# Fitting a Three-Helix Minibinder to a Molybdenum Cofactor Assembly Chaperone

The target is the nitrate reductase molybdenum cofactor assembly chaperone from Bacteria.

Target sequence: MAAALEDLKRFGPLLRYPAPGSAQAVQRALAVVAPQSLAARELAALSEFLDGKDLYTLEEEYTRTFDINPVVTLDVGFQLFGLAYKRGEFLVKMRQALARCGMEQGTELADYLPTLLELAAALPADEGLALVEECIAPAVKRMAAGLPEKAGGFAHGLKALHAHLAANWGCSDIADPDLRDEAHDITEGYEYSPGDLDDLRLGVNRHV

Starting minibinder sequence: EDDDFYDQVEKWVARLEQYLENASGVSKELVEKAIPAIEEIKELARRGDERKAYRAARKLKIIFNRIEEEKGERR

Nothing here was measured at the bench: the structures and the binding effects alike are computed.

## 1. R51I and I62M

Problem: The starting design is the first template, meaning the best design so far. What happens if two residues on the binder's helix 3 change together, Arg51 to isoleucine (R51I) and Ile62 to methionine (I62M)?

Solution: The variant is a poorer predicted binder, so the template stays. In the template, the binder's Arg51 lies against the target's Glu60 and forms a salt bridge with it. Ile51 has no steady target contact, probably because it has no charge to offer Glu60. Met62 still rests against the target's Thr107, as Ile62 did. The whole pose also shifts, so the blame can't be pinned on one mutation.

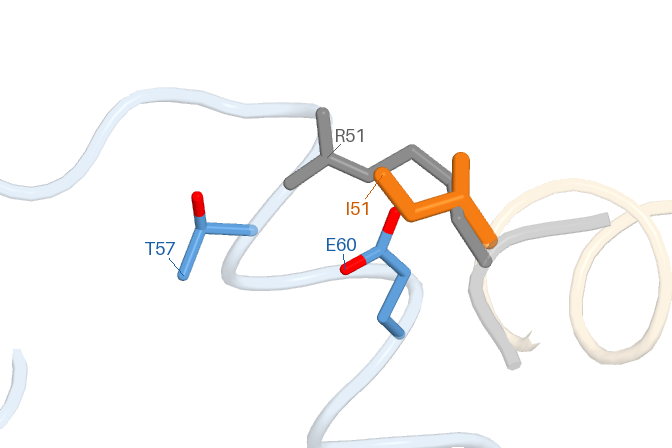
Close-up of R51I, with the old side chain in gray, the new one in orange, and the target's Thr57 and Glu60 in blue. Throughout, dashed lines are the polar contacts of just the one model drawn; some don't hold up in repeat predictions, and the text doesn't count them.

## 2. V9A and R58Y

Problem: V9A trims a side chain on the binder's helix 1, while R58Y swaps a charged residue for an aromatic one on helix 3. How does the pair fare?

Solution: It falls far behind in the prediction, and the template is kept. Val9 only grazes the target's Ile68, but Arg58 is busy: it lies against the target's Tyr17 and forms salt bridges with Asp67 and Glu108. Tyrosine carries no positive charge to answer those two acids, a likely reason for the drop. The model can't place this variant reliably, so its new contacts can't be read.

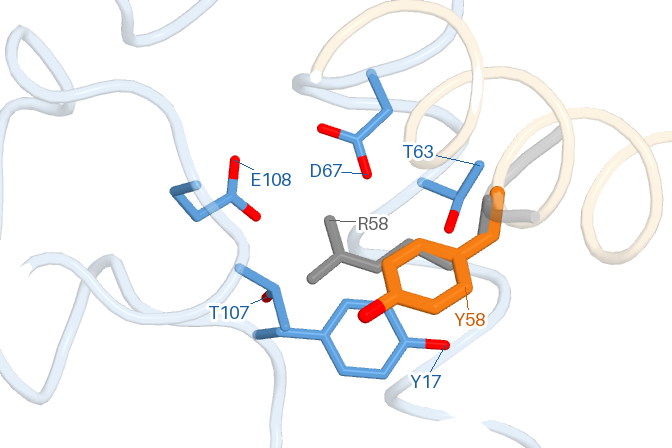
Close-up of R58Y, with the target's Tyr17, Thr63, Asp67, Thr107 and Glu108.

## 3. Y19I and K28P

Problem: Y19I replaces an aromatic residue on the binder's helix 1, and K28P puts a proline near the start of helix 2. Does the template gain or lose?

Solution: The variant comes out ahead in the prediction and becomes the new template. The contacts at the mutated positions don't explain why. Tyr19 only skims the target's Leu83, Ile19 has no steady contact, and residue 28 touches nothing on the target before or after. The pose does shift, and the binder's Gln8 now hydrogen-bonds to the backbone of the target's Arg64. That may help, but neither mutation can be credited alone.

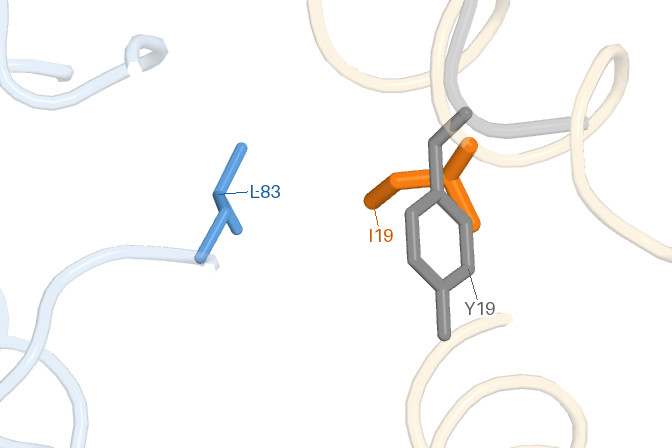
Close-up of Y19I, with the target's Leu83.

## 4. R58W and G72Y

Problem: Can large aromatic side chains serve at two places on the binder's helix 3, with R58W in the middle and G72Y near the end?

Solution: This variant underperforms in silico, and the template stands. Trp58 still lies against the target's Tyr17, but the salt bridges from Arg58 to Asp67 and Glu108 are gone. Tyr72 does settle against the target's Gly88 and Leu91, where glycine made only fleeting contact, and the binder's Lys61 picks up a salt bridge with Asp67. These gains don't make up the difference. The lost positive charge at 58 is the likeliest cause, though G72Y may contribute.

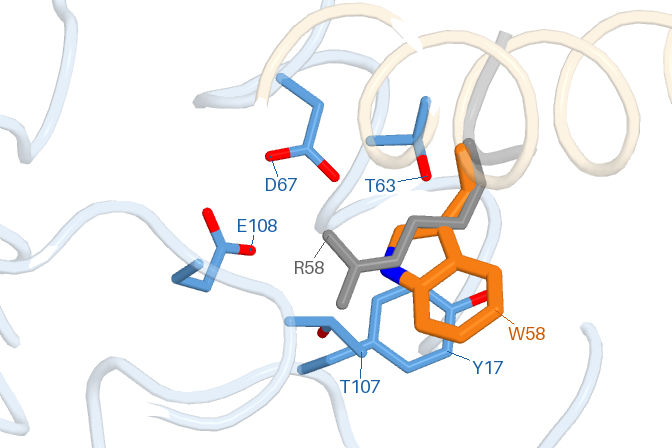
Close-up of R58W, with the target's Tyr17, Thr63, Asp67, Thr107 and Glu108.

## 5. D2P and Q18N

Problem: D2P alters the loop at the binder's start, and Q18N shortens a polar side chain on helix 1. Do these changes matter?

Solution: Hardly: the variant is predicted to bind about as well as the template, which is retained. Residue 2 has no steady contact with the target in either form. Gln18 merely grazes the target's Thr187, and the shorter Asn18 loses even that. Elsewhere, the binder's Glu69 comes to rest against the target's Arg95. With so little at stake at either position, a level result is unsurprising.

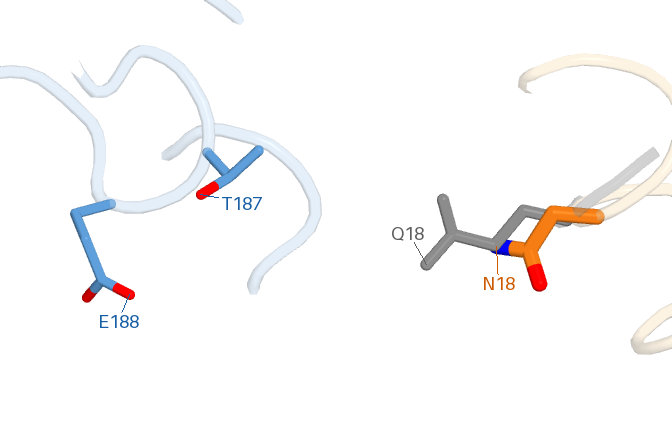
Close-up of Q18N, with the target's Thr187 and Glu188.

## 6. G72A and R75Q

Problem: At the binder's far end, G72A adds a single methyl group on helix 3, and R75Q replaces the charged last residue with a neutral polar one. What do they do together?

Solution: The variant outperforms the template in silico and takes its place. Ala72 nestles against the target's Gly88 and Leu91, where glycine made only slight contact. Gln75 hydrogen-bonds to the backbone of the target's Tyr85 and lies against that residue, whereas Arg75 had no steady contact. Both positions gain contacts, which plausibly explains the improvement, but the two contributions can't be separated.

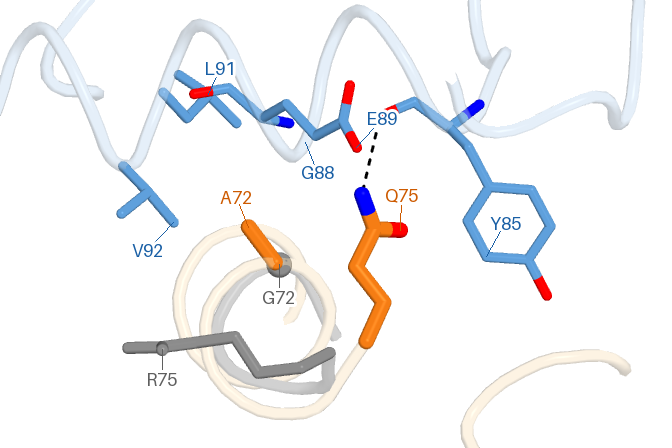
Close-up of R75Q and G72A, with the target's Tyr85, Gly88, Glu89, Leu91 and Val92.

## 7. E68R and E73W

Problem: Two glutamates on the binder's helix 3 are replaced, one by a positive charge (E68R) and one by a large aromatic (E73W). How does the target respond?

Solution: The variant is predicted to bind worse, and the template carries on. Glu68 forms a salt bridge with the target's Arg87; Arg68 instead sets a like charge close to it, and the likely repulsion is a plausible cause. Glu73 forms a salt bridge with the target's Arg95, which Trp73 replaces with simple packing. The pose moves too, and Gln75 loses its hydrogen bond to the backbone of Tyr85.

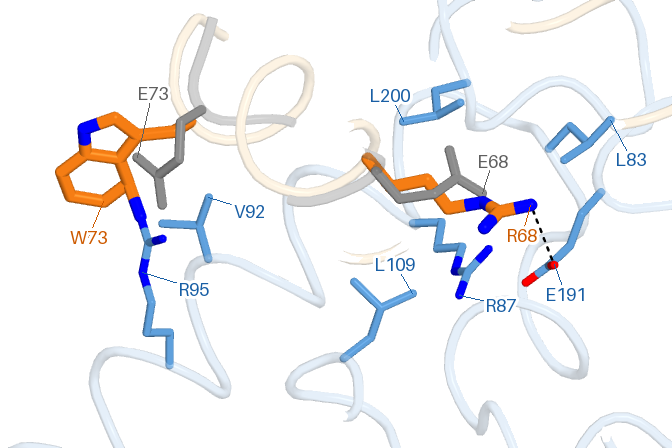
Close-up of E68R and E73W, with the target's Leu83, Arg87, Val92, Arg95, Leu109, Glu191 and Leu200.

## 8. E69K and A72G

Problem: E69K reverses a charge on the binder's helix 3, and A72G removes the methyl group at position 72. What is the effect?

Solution: The variant drops far behind in the prediction, so the template is unchanged. Glu69 forms a salt bridge with the target's Arg95 and a hydrogen bond to Gln105. Lys69 has neither and only brushes Gln105 and Leu109. Gly72 gives up Ala72's contact with Gly88 and Leu91. The pose shifts, and the binder's Gln8 and Glu68 lose their polar links to the target as well. Losing both of Glu69's links probably hurts, but A72G may share the blame.

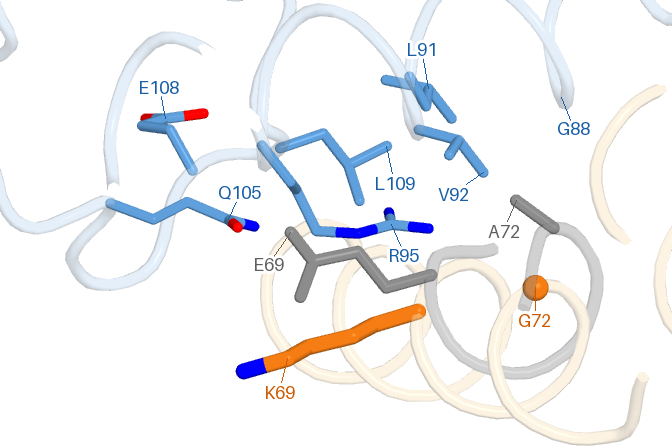
Close-up of E69K and A72G, with the target's Gly88, Leu91, Val92, Arg95, Gln105, Glu108 and Leu109.

## 9. K61L and N65E

Problem: One turn apart on the binder's helix 3, K61L removes a positive charge and N65E adds a negative one. Can the interface take both?

Solution: It is a far poorer predicted binder, and the template holds. Lys61 lies along the target's Asp67 and forms a salt bridge with Glu108. Asn65 hydrogen-bonds to the backbone of Thr107 and rests against Glu108 and Leu109. The mutations make the binder more negative beside acidic target residues, which probably works against it. No reliable placement emerges for this variant, so its own contacts stay unknown.

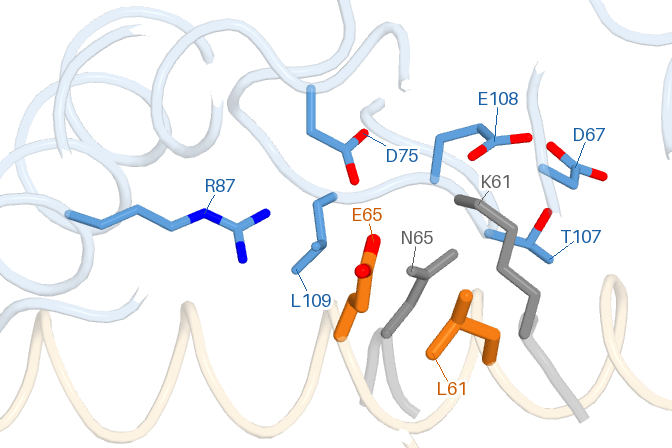
Close-up of N65E and K61L, the variant laid onto the earlier design's pose, with the target's Asp67, Asp75, Arg87, Thr107, Glu108 and Leu109.

## 10. Q8S and R58V

Problem: Q8S shortens a polar residue on the binder's helix 1, and R58V puts a small greasy residue at position 58 on helix 3. What follows?

Solution: The variant is predicted to bind much worse, and the template remains. Ser8 still touches the target's Ile68 but loses the hydrogen bond that Gln8 makes to the backbone of Arg64. Val58 keeps contact with Tyr17 but forms no salt bridge with Asp67 or Glu108. The binder's Phe5 gains a contact with Ile68, to little avail. Uncharged valine probably fails these acids as tyrosine and tryptophan seem to, though Q8S may add to the loss.

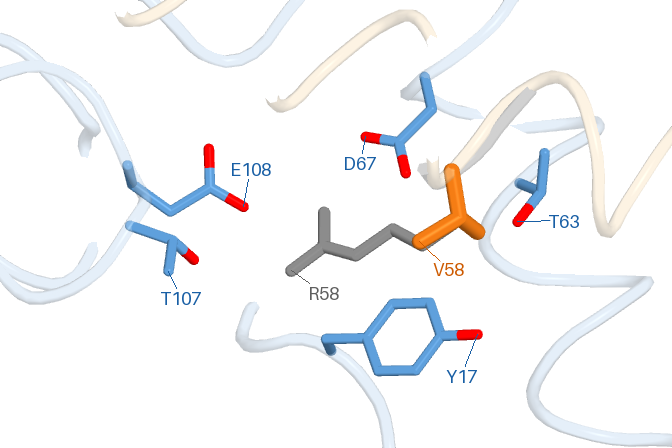
Close-up of R58V, with the target's Tyr17, Thr63, Asp67, Thr107 and Glu108.

## 11. W12F and K52R

Problem: W12F exchanges one aromatic for a smaller one on the binder's helix 1, while K52R keeps its positive charge on helix 3. Is there a difference?

Solution: Little to speak of: the variant roughly ties with the template, which is kept. Trp12 hydrogen-bonds to the backbone of the target's Asp67 and lies against Ile68. Phe12 can't make that hydrogen bond but keeps the greasy contact, which may be why the change is tolerated. Residue 52 has no steady target contact either way. Glu69's salt bridge with Arg95 also disappears, without visible cost.

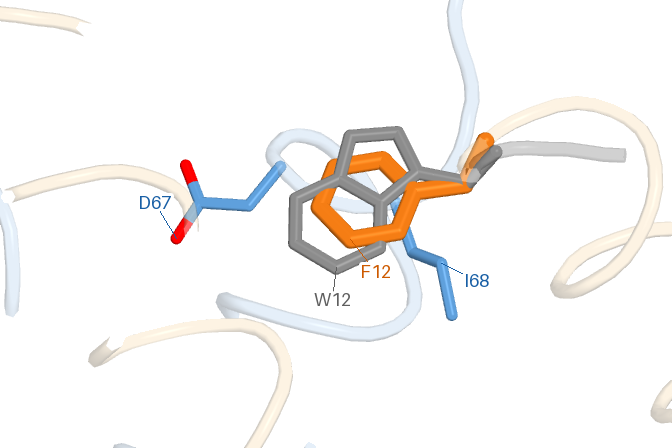
Close-up of W12F, with the target's Asp67 and Ile68.

## 12. E17R and E69Q

Problem: E17R flips a charge on the binder's helix 1, and E69Q neutralizes one on helix 3 while staying polar. Where does that leave the design?

Solution: Level with the template in the prediction, so nothing is carried forward. Arg17 only grazes the target's Leu197. Gln69 gives up the salt bridge with Arg95 but still lies against it, keeps the hydrogen bond to Gln105, and adds one to the backbone of Ala110. That retained polar bonding may explain why glutamine fares better here than lysine, though each came with a different partner and the pose shifts.

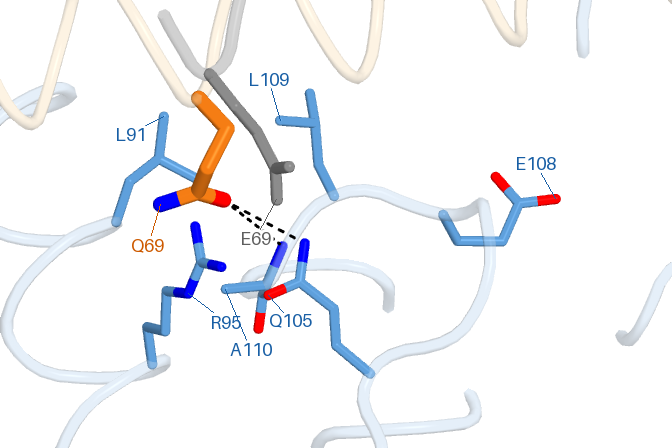
Close-up of E69Q, with the target's Leu91, Arg95, Gln105, Glu108, Leu109 and Ala110.

## 13. Y54L and E68I

Problem: Y54L and E68I both bring in greasy side chains on the binder's helix 3. Does the interface welcome them?

Solution: The variant comes out ahead in the prediction and becomes the template. Leu54 keeps Tyr54's contacts with the target's Glu60, Thr63 and Arg64 but loses Ile68. Ile68 of the binder gives up the salt bridge with Arg87 yet stays against Leu109, a greasy neighbor that probably suits it. Around them, the binder's Phe5 meets the target's Ile68, Gln18 meets Leu83, and Glu50 forms a salt bridge with Arg64. The credit belongs to the pair.

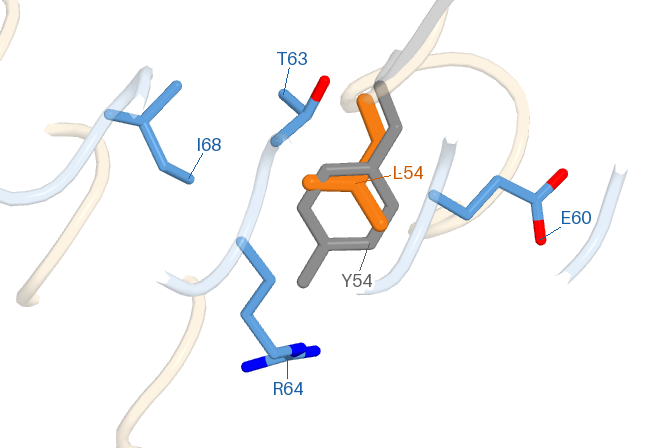
Close-up of Y54L, with the target's Glu60, Thr63, Arg64 and Ile68.

## 14. V13A and A57I

Problem: V13A makes a residue on the binder's helix 1 smaller, and A57I makes one on helix 3 larger. Is this a fair trade?

Solution: The variant falls behind in the prediction, and the template survives. Residue 13 has no steady target contact in either form. Ile57 actually gains, resting firmly against the target's Thr63 and Ile68, which Ala57 only grazes. Yet helix 1 loses the hydrogen bonds from Gln8 and Trp12 to the target's backbone, along with Gln18's contact with Leu83. The bulkier Ile57 may disturb that fit, but V13A can't be ruled out.

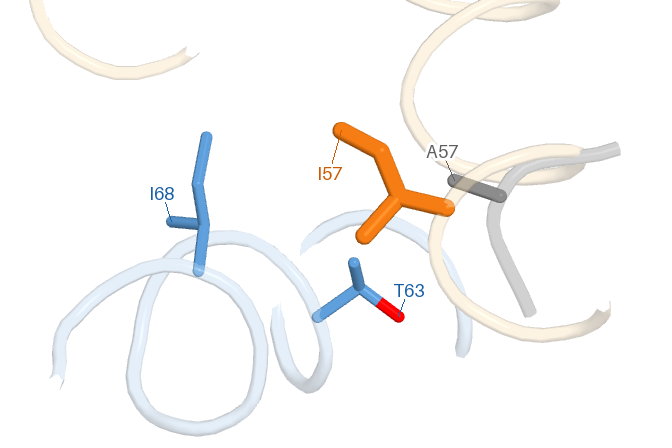
Close-up of A57I, with the target's Thr63 and Ile68.

## 15. E43S and E73D

Problem: E43S removes a charge from the binder's helix 2, and E73D shortens an acidic side chain on helix 3. What changes?

Solution: Very little: the variant matches the template in silico, and the template stays. Residue 43 has no steady target contact before or after. Asp73 keeps the salt bridge that Glu73 forms with the target's Arg95. Preserving the negative charge probably accounts for the even result.

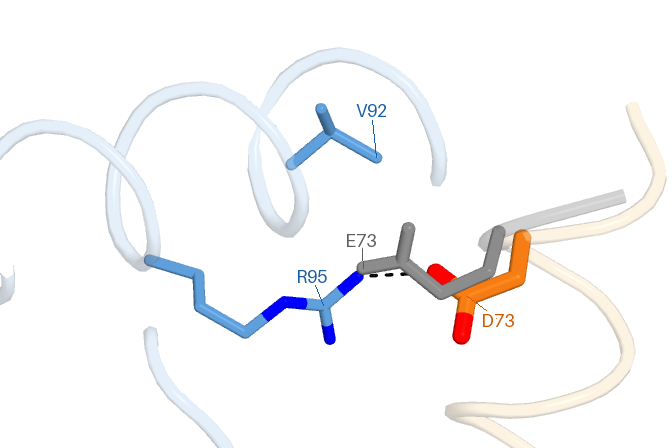
Close-up of E73D, with the target's Val92 and Arg95.

## The final design

The best design overall is the variant from trial 13, which carries Y19I, K28P, Y54L, E68I, G72A and R75Q. It is predicted to bind far better than the starting design.

Final minibinder sequence: EDDDFYDQVEKWVARLEQILENASGVSPELVEKAIPAIEEIKELARRGDERKALRAARKLKIIFNRIIEEKAERQ

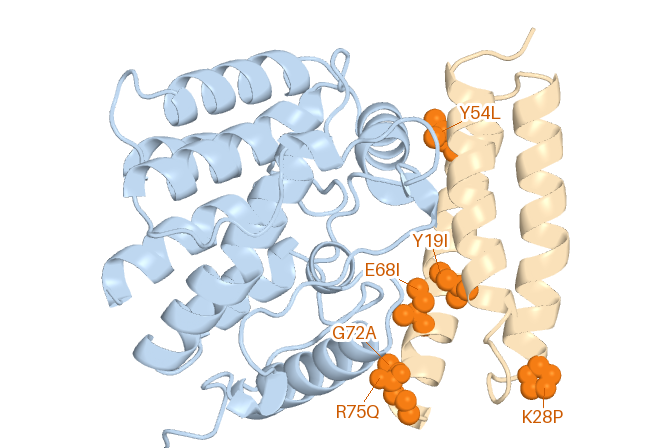
The whole final complex, with the target in pale blue, the binder in pale orange, and the side chains that differ from the start as orange spheres.

## What this target wants from a binder

The predictions favor a binder whose helix 3 matches the target's charges. Arginine at 58 has the strongest case: tyrosine, tryptophan and valine all fall behind there, each alongside another mutation, and all lack the charge to pair with the target's Asp67 and Glu108. Lys61 faces the same acids, and Arg51 pairs with Glu60, so positive side chains look best at both.

Toward the end of helix 3 the preference reverses, because the target offers Arg95. An acid suits position 73, where aspartate does as well as glutamate. Position 69 seems to need a side chain that can hydrogen-bond to Gln105: glutamate and glutamine hold up, while lysine does not. At 68, isoleucine against Leu109 appears in a better design and arginine near Arg87 in a worse one. Alanine looks like the right size at 72, with both glycine and tyrosine found in weaker predictions.

Helix 1 supplies a greasy face for the target's Ile68, where an aromatic at 12 is enough, and Gln8 adds a probable anchor on the backbone of Arg64.

What to avoid, on these predictions, is uncharged residues opposite the target's acids, positive charge near its arginines, and extra bulk at 57. Most mutations were tested in pairs, so these remain preferences to test rather than settled rules.